A protein surface built largely from methionine, leucine, isoleucine and phenylalanine offers few polar groups to orient a partner, so a binder must match its shape while accommodating the charges nearby. Such a site lies on helices of inosine-5'-monophosphate dehydrogenase from Methanocella, here the target of a 74-residue minibinder. All structures and outcomes below come from prediction, not from measurement.

The target sequence is: MKIKDIMTKEIACVDASSTAADAAKKMKDQNVGTVMIIDQNQLKGMVTDRAITTKAVAENKDPRSLPVTDIMTKDVIGCSEEDDVFDALKTMGENKVRRLPVVNDRDQLVGVISMADIAGQMRSGIDSMFDEMSKATR

The starting binder, which faces the site with helices 1 and 3, is: SNGNFTLEEIVILIALALLRHGDRIIPGKPFDKEKLKKEIFEELKEKGIEVDEKKKDILFNYIVREVREAMAAQ

Computed backbone of the complex, before any changes:
Amino acid sequence: MKIKDIMTKEIACVDASSTAADAAKKMKDQNVGTVMIIDQNQLKGMVTDRAITTKAVAENKDPRSLPVTDIMTKDVIGCSEEDDVFDALKTMGENKVRRLPVVNDRDQLVGVISMADIAGQMRSGIDSMFDEMSKATR
Amino acid sequence: SNGNFTLEEIVILIALALLRHGDRIIPGKPFDKEKLKKEIFEELKEKGIEVDEKKKDILFNYIVREVREAMAAQ
Repeated sequence: MKIKDIMTKEIACVDASSTAADAAKKMKDQNVGTVMIIDQNQLKGMVTDRAITTKAVAENKDPRSLPVTDIMTKDVIGCSEEDDVFDALKTMGENKVRRLPVVNDRDQLVGVISMADIAGQMRSGIDSMFDEMSKATR
Repeated sequence: SNGNFTLEEIVILIALALLRHGDRIIPGKPFDKEKLKKEIFEELKEKGIEVDEKKKDILFNYIVREVREAMAAQ
């Protein structure tokens, strides 16, 4: 099963020219704790609500004038939309993250995949096999 | 221990364990299924997860098939 088949295509993101306040507003408006930073559709980094709290607010910086690029994580661990979901799961396990940004072959951000997305797909198949076992052992 | 794991969490833990043992489940080659299954569920038991014996076969067989199919597609 490919990542593109189950990934979330609606992605919370802001442009690289944005401020920490712009990122926080996107988080509020879309009810998320992480937003991706893009430049011309290219994935450049990510910022978390914790990063805004610890790197802006706790350091007495004005989020309305603080560039997101000053507080973003540049080394974003991600995956390709053409990869298998278990490649994404392996990457999540190795890096202790529950979500990965998904890019295409031109490094453009196209989605987000989560452990919950993968588990939900597998659970449906497993529930079906439990039902068949109950019938077959009758 | 923290023994309240959802089925989805258990499925993910089995899949992650199988990925760590990927050299033992190479697609198209036979492997010692009962030995690997026993080892994986012992790893889960160390985390406080007990799975009903009848469900172990279903979970293991389904997930190992999915992982091996994914490895073959690479």

Each step alters the current lead, the best binder so far, and is judged against it. Substitutions carry forward only when a variant becomes the lead.

The first step, E8Y, replaces a helix 1 glutamate lying against the target's Ala119 and Arg123. Carrying it, the binder is predicted to be weaker than the starting design. No reliable bound arrangement emerges, perhaps because the ring is too bulky here.

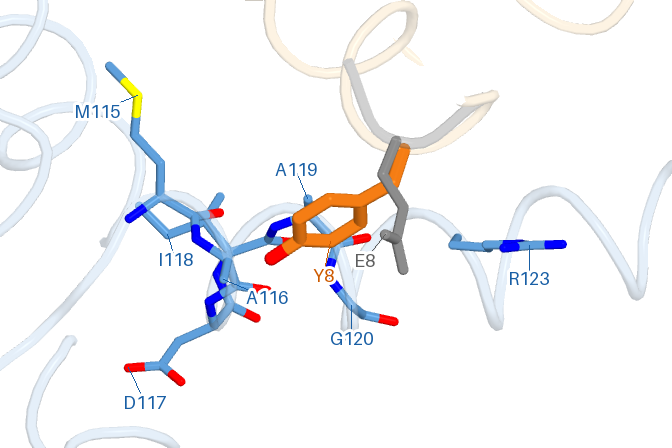
E8Y is overlaid on the earlier pose, with the old side chain gray, the new one orange and target residues, including Ala119 and Arg123, blue. These views use one predicted model apiece and draw its polar contacts as dashes; the description keeps to bonds found in a majority of the models.

I12L alters a helix 1 isoleucine nestled among the target's Leu89, Met115, Ile118 and Ala119. In its presence, modelled binding appears diminished, and the binder cannot be placed with confidence. Since the two residues are isomers, the position of the branch probably matters.

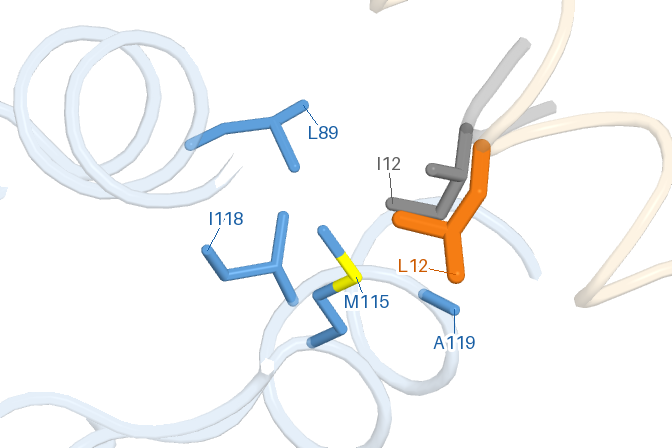
I12L is shown with target Leu89, Met115, Ile118 and Ala119.

L7D and I58A come together, at residues that both touch the target's Phe130; Ile58, on helix 3, also meets Met129 and Met133. When they are introduced, the predicted complex is weaker and its geometry uncertain. Either could plausibly leave this nonpolar patch poorly covered.

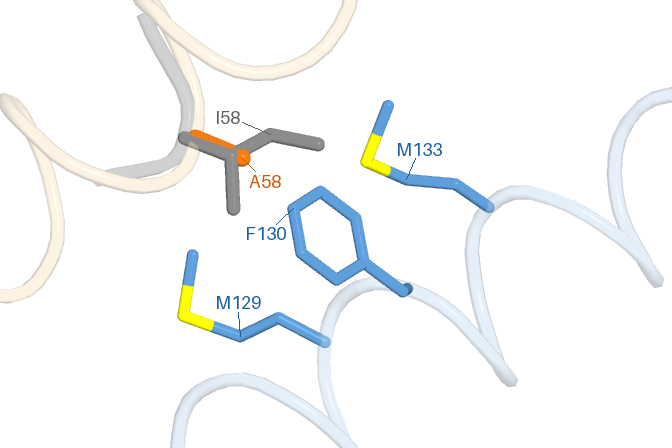
I58A is shown with target Met129, Phe130 and Met133.

E8D shortens the acidic side chain beside the target's Ala119 and Arg123. With it, the binder is predicted to be far stronger, and it becomes the current lead. Asp8 keeps both contacts and forms a salt bridge with Arg123, although the binder's Ile63 loses touch with Met122. The shorter chain presumably positions the carboxylate better against the arginine.

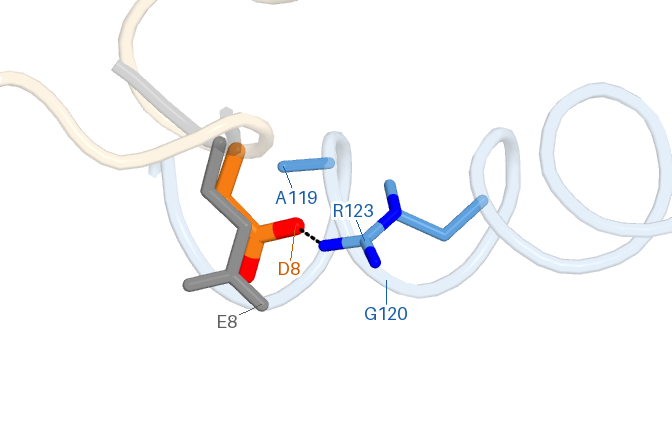
E8D is shown with target Ala119, Gly120 and Arg123.

L7Y and A15W enlarge two helix 1 residues: Leu7, now against the target's Arg123 and Phe130, and Ala15, which grazes Phe86 and Leu89. In their presence, computed binding is greatly diminished. No dependable pose results; crowding by either ring is a possible cause.

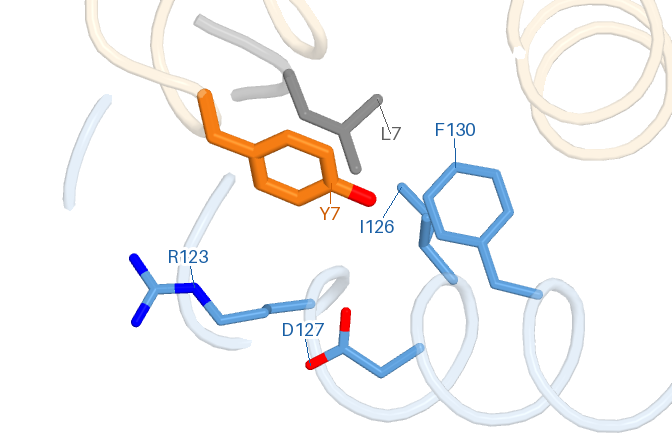
L7Y is shown with target Arg123, Ile126, Asp127 and Phe130.

V11I adds a carbon to a helix 1 valine resting on the target's Met122 and Ile126. When it is introduced, the modelled complex is tighter, and the variant takes the lead. Ile11 also reaches Ala119 and Arg123, while on helix 3 Ile63 gains Met122 and Ile126, and Glu66 gains Met122. Asp8 loses its packing against Arg123 but keeps the salt bridge. The larger residue seems to fill spare room.

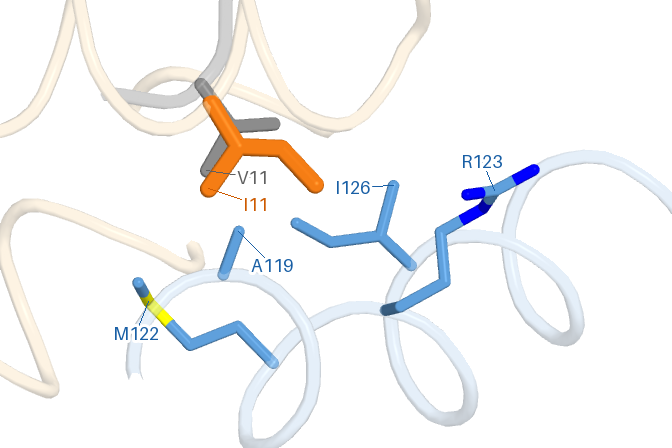
V11I is shown with target Ala119, Met122, Arg123 and Ile126.

L7V trims the leucine spanning the target's Arg123 and Phe130. Carrying it, the binder is expected to be weaker than the current lead. Val7 only brushes Arg123, and Ile11 loses the target's Ala119. Valine is probably too short to reach Phe130.

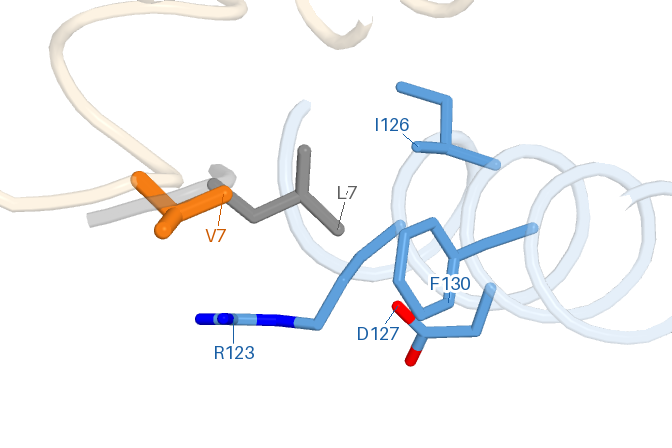
L7V is shown with target Arg123, Ile126, Asp127 and Phe130.

Y62L removes a helix 3 ring lying across the target's Met122, Gly125, Ile126 and Met129. In its presence, predicted binding is reduced. Leu62 retains all but Met129, which suggests that the ring's reach toward this methionine is useful.

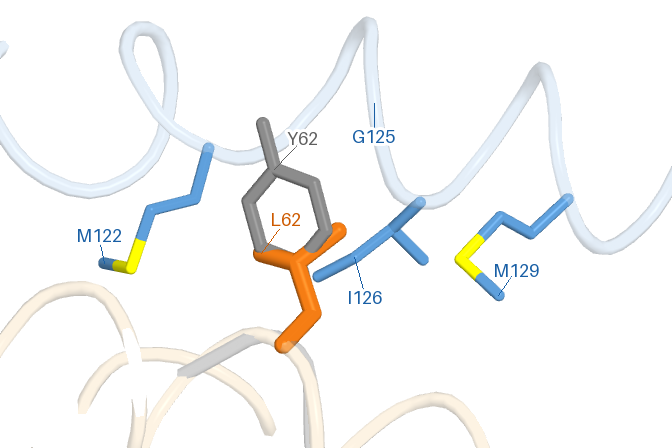
Y62L is shown with target Met122, Gly125, Ile126 and Met129.

K54V and K55F replace adjacent helix 3 lysines, the first touching the target's Met133 and Thr137, the second Phe130 and Met133. When both are introduced, the computed complex is far weaker. Val54 makes no lasting contact, Phe55 merely skims Phe130, and the binder's Leu7 and Leu59 lose that ring as Ile11 loses Ala119. The added hydrophobicity apparently comes in shapes that disturb the packing.

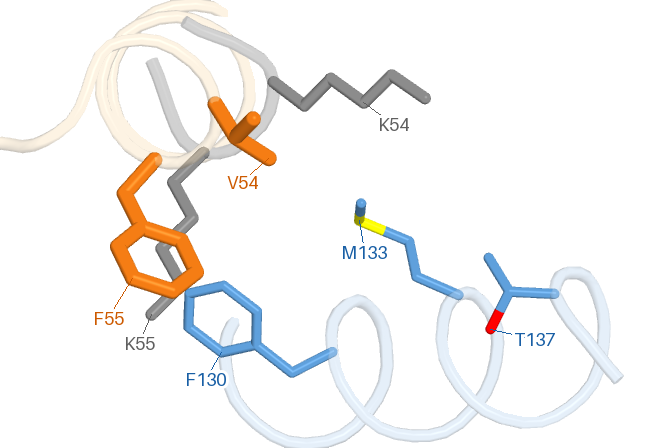
K54V and K55F are shown with target Phe130, Met133 and Thr137.

K54D reverses the charge beside the target's Met133 and Thr137. Carrying it, the binder is predicted to be about as strong as the current lead, which stays. Asp54 hardly meets Met133, and Ile11 again loses the target's Ala119, so these contacts seem dispensable. This casts suspicion on K55F in the preceding pair, without isolating it.

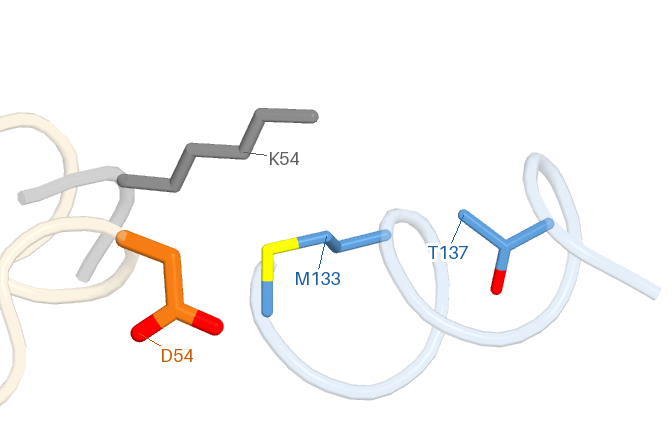
K54D is shown with target Met133 and Thr137.

Y62F takes the hydroxyl from the ring covering the target's Met122, Gly125, Ile126 and Met129. In its presence, modelled binding appears essentially unaffected, and the lead keeps tyrosine. Phe62 preserves every contact, implying that the ring does the work.

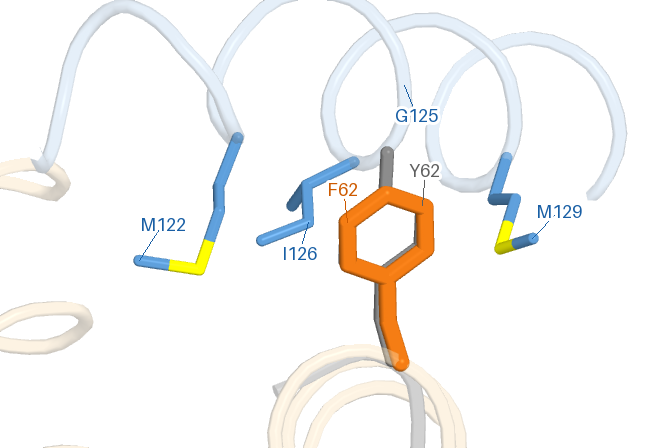
Y62F is shown with target Met122, Gly125, Ile126 and Met129.

L13E changes a helix 1 residue with no persistent target contact, and the accompanying E66Q neutralizes a helix 3 glutamate against the target's Phe86 and Met122. When they are introduced, the predicted complex is tighter, and both pass into the lead. Glu13 remains off the interface and Gln66 has the same partners, so contacts do not explain the gain. An amide may suit nonpolar neighbours better than a carboxylate, but neither substitution is tested alone.

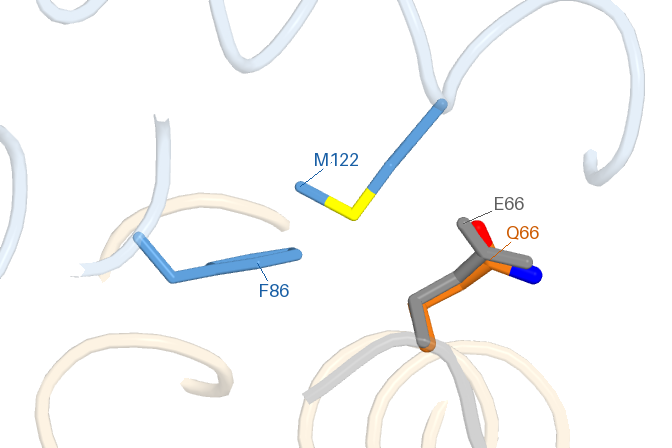
E66Q is shown with target Phe86 and Met122.

K54R exchanges a lysine that now only grazes the target's Met133. With arginine, the binder is expected to be much the same in strength, and the lead is retained. Arg54 settles against Met133, a contact that again seems to count for little.

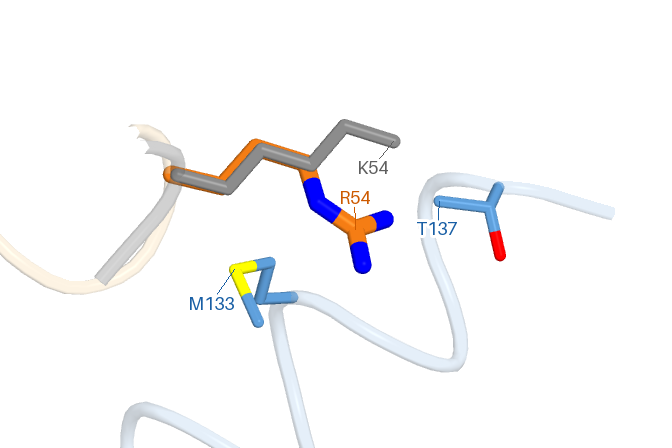
K54R is shown with target Met133 and Thr137.

I12N puts an amide where isoleucine meets the target's Leu89, Met115, Ile118 and Ala119. In its presence, predicted binding is sharply diminished. Asn12 hydrogen-bonds to the Met115 backbone but loses Ile118. The bond probably cannot repay the cost of stripping water from a polar group in this hydrophobic pocket.

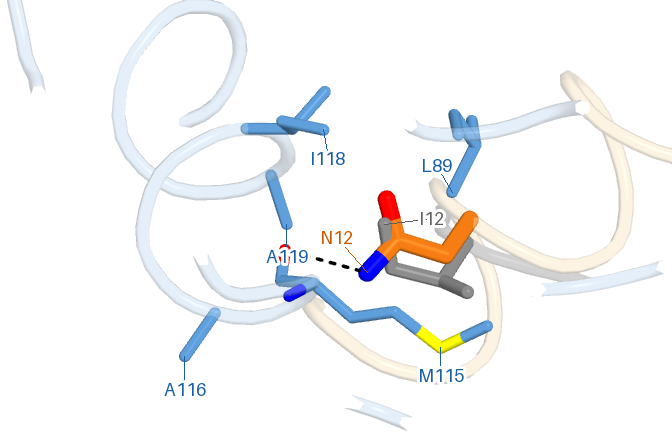
I12N is shown with target Leu89, Met115, Ile118 and Ala119.

L19R and K55L replace a helix 1 leucine on the target's Phe86, Leu89 and Lys90, and the lysine on its Phe130 and Met133. When they are introduced, the modelled complex is much weaker, with no trustworthy placement. Arginine may be unwelcome among nonpolar residues and beside Lys90, although K55L could contribute.

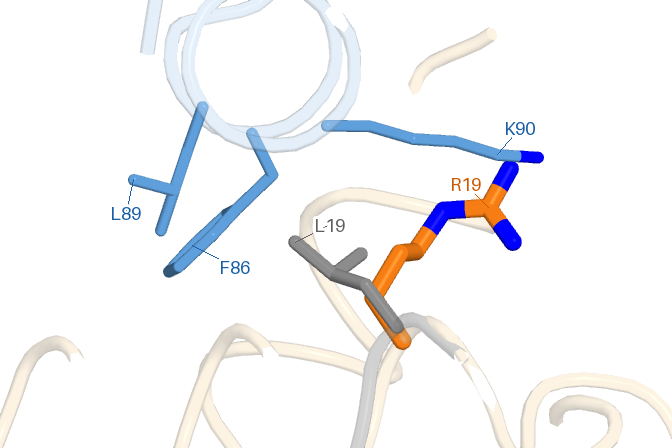
L19R is overlaid on the earlier pose with target Phe86, Leu89 and Lys90.

L16Y enlarges a helix 1 leucine touching the target's Leu89, while K55V shortens the lysine on Phe130 and Met133. In their presence, computed binding declines. Tyr16 hydrogen-bonds to the backbones of Leu89 and Gly93 and reaches Met115, but Val55 keeps only Phe130. The binder's Leu7 also loses Ile126 and Phe130, and Ile12 loses Ile118. The lost packing seemingly outweighs the new bonds, whichever substitution causes it.

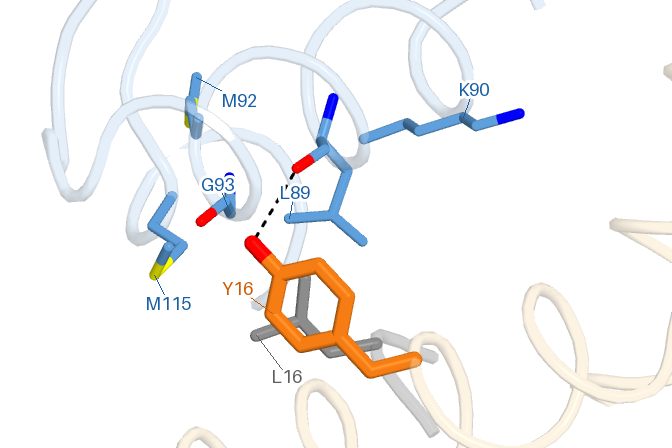
L16Y is shown with target Leu89, Gly93 and Met115.

L16V shrinks the same leucine beside the target's Leu89. Carrying it, the binder is predicted to be weaker than the current lead. Val16 still meets Leu89, so the contacts offer no explanation; valine's lower helix propensity is one possibility.

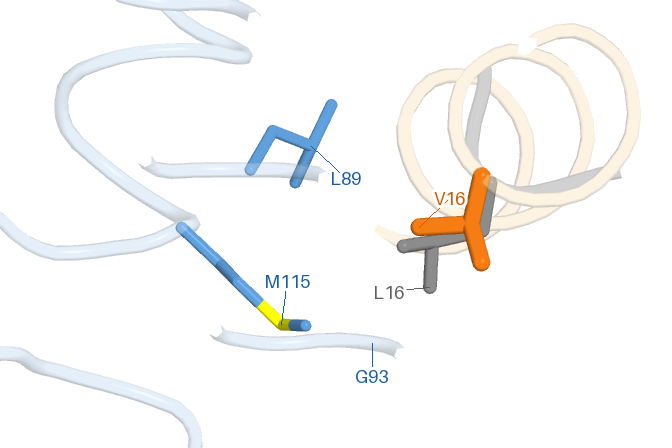
L16V is shown with target Leu89, Gly93 and Met115.

D8Y and K55W put rings in place of the aspartate paired with the target's Arg123 and the lysine on its Phe130 and Met133. When they are introduced, the predicted complex is far weaker and its arrangement unresolved. Tyrosine cannot form the salt bridge and has already fared poorly here, but tryptophan may add to the damage.

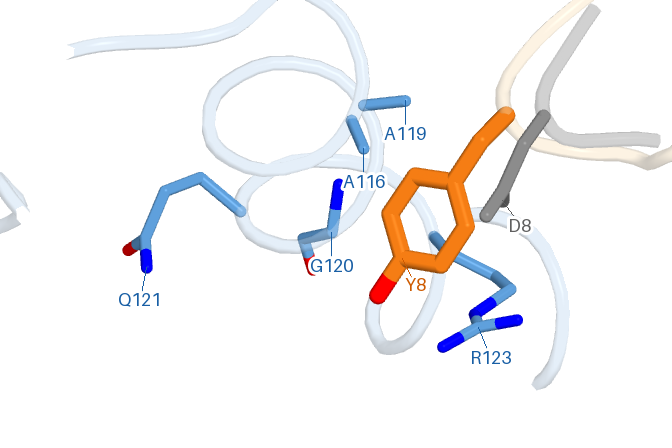
D8Y is overlaid on the earlier pose with target Ala119, Gly120 and Arg123.

Q66I replaces the glutamine against the target's Phe86 and Met122 with a branched hydrocarbon. Carrying it, the binder is expected to be weaker than the current lead. Ile66 holds only Phe86, suggesting that a longer, flexible chain is needed to span both.

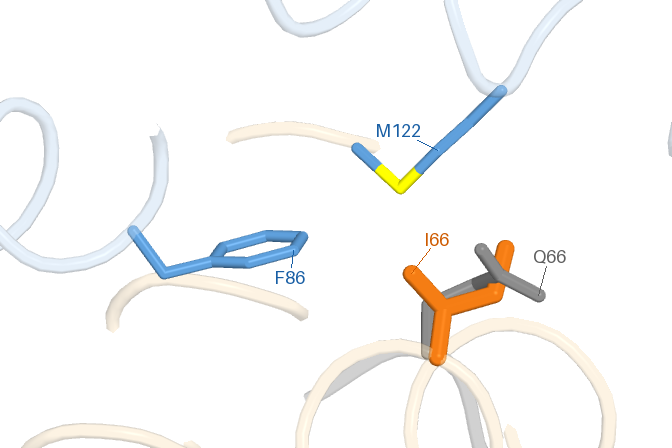
Q66I is shown with target Phe86 and Met122.

The best design overall carries E8D, V11I, L13E and E66Q, and is predicted to bind far better than the start, through a confidently modelled interface. Its sequence is: SNGNFTLDEIIIEIALALLRHGDRIIPGKPFDKEKLKKEIFEELKEKGIEVDEKKKDILFNYIVRQVREAMAAQ

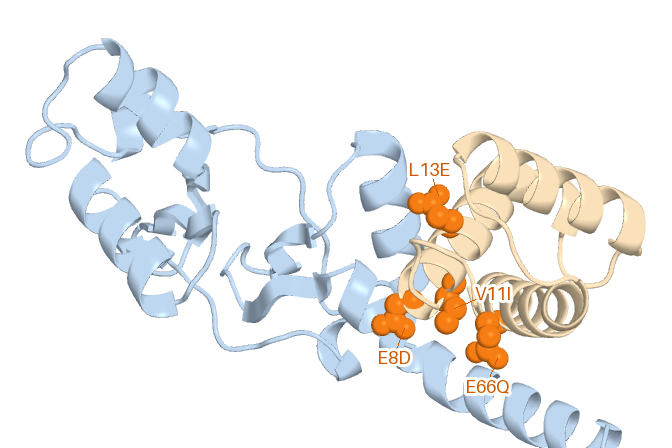
The final complex is shown with the target pale blue, the binder pale orange and the side chains that differ from the start as orange spheres.

The predictions favor a closely fitted nonpolar face with a well-placed charge. On binder helix 1, this means aspartate at position 8 to pair with the target's Arg123, isoleucine at 11 against Met122 and Ile126, and isoleucine at 12 among Leu89, Met115 and Ile118. Leucine is preferred at 7, reaching Phe130, and at 16, beside Leu89; Leu19 covers Phe86, though it is varied only in a pair.

On binder helix 3, they favor tyrosine or phenylalanine at 62, extending to the target's Met129, and glutamine at 66, whose advantage over glutamate is seen only alongside Glu13. Lys55, Ile58 and Leu59 surround the target's Phe130 and seem best retained, although none is varied alone, whereas position 54 accepts either charge. The predictions disfavor a polar or differently branched residue at 12, tyrosine at 8, and shorter side chains at 7, 16, 62 or 66. Added bulk or new hydrogen bonds bring no predicted benefit when existing packing is lost along the way.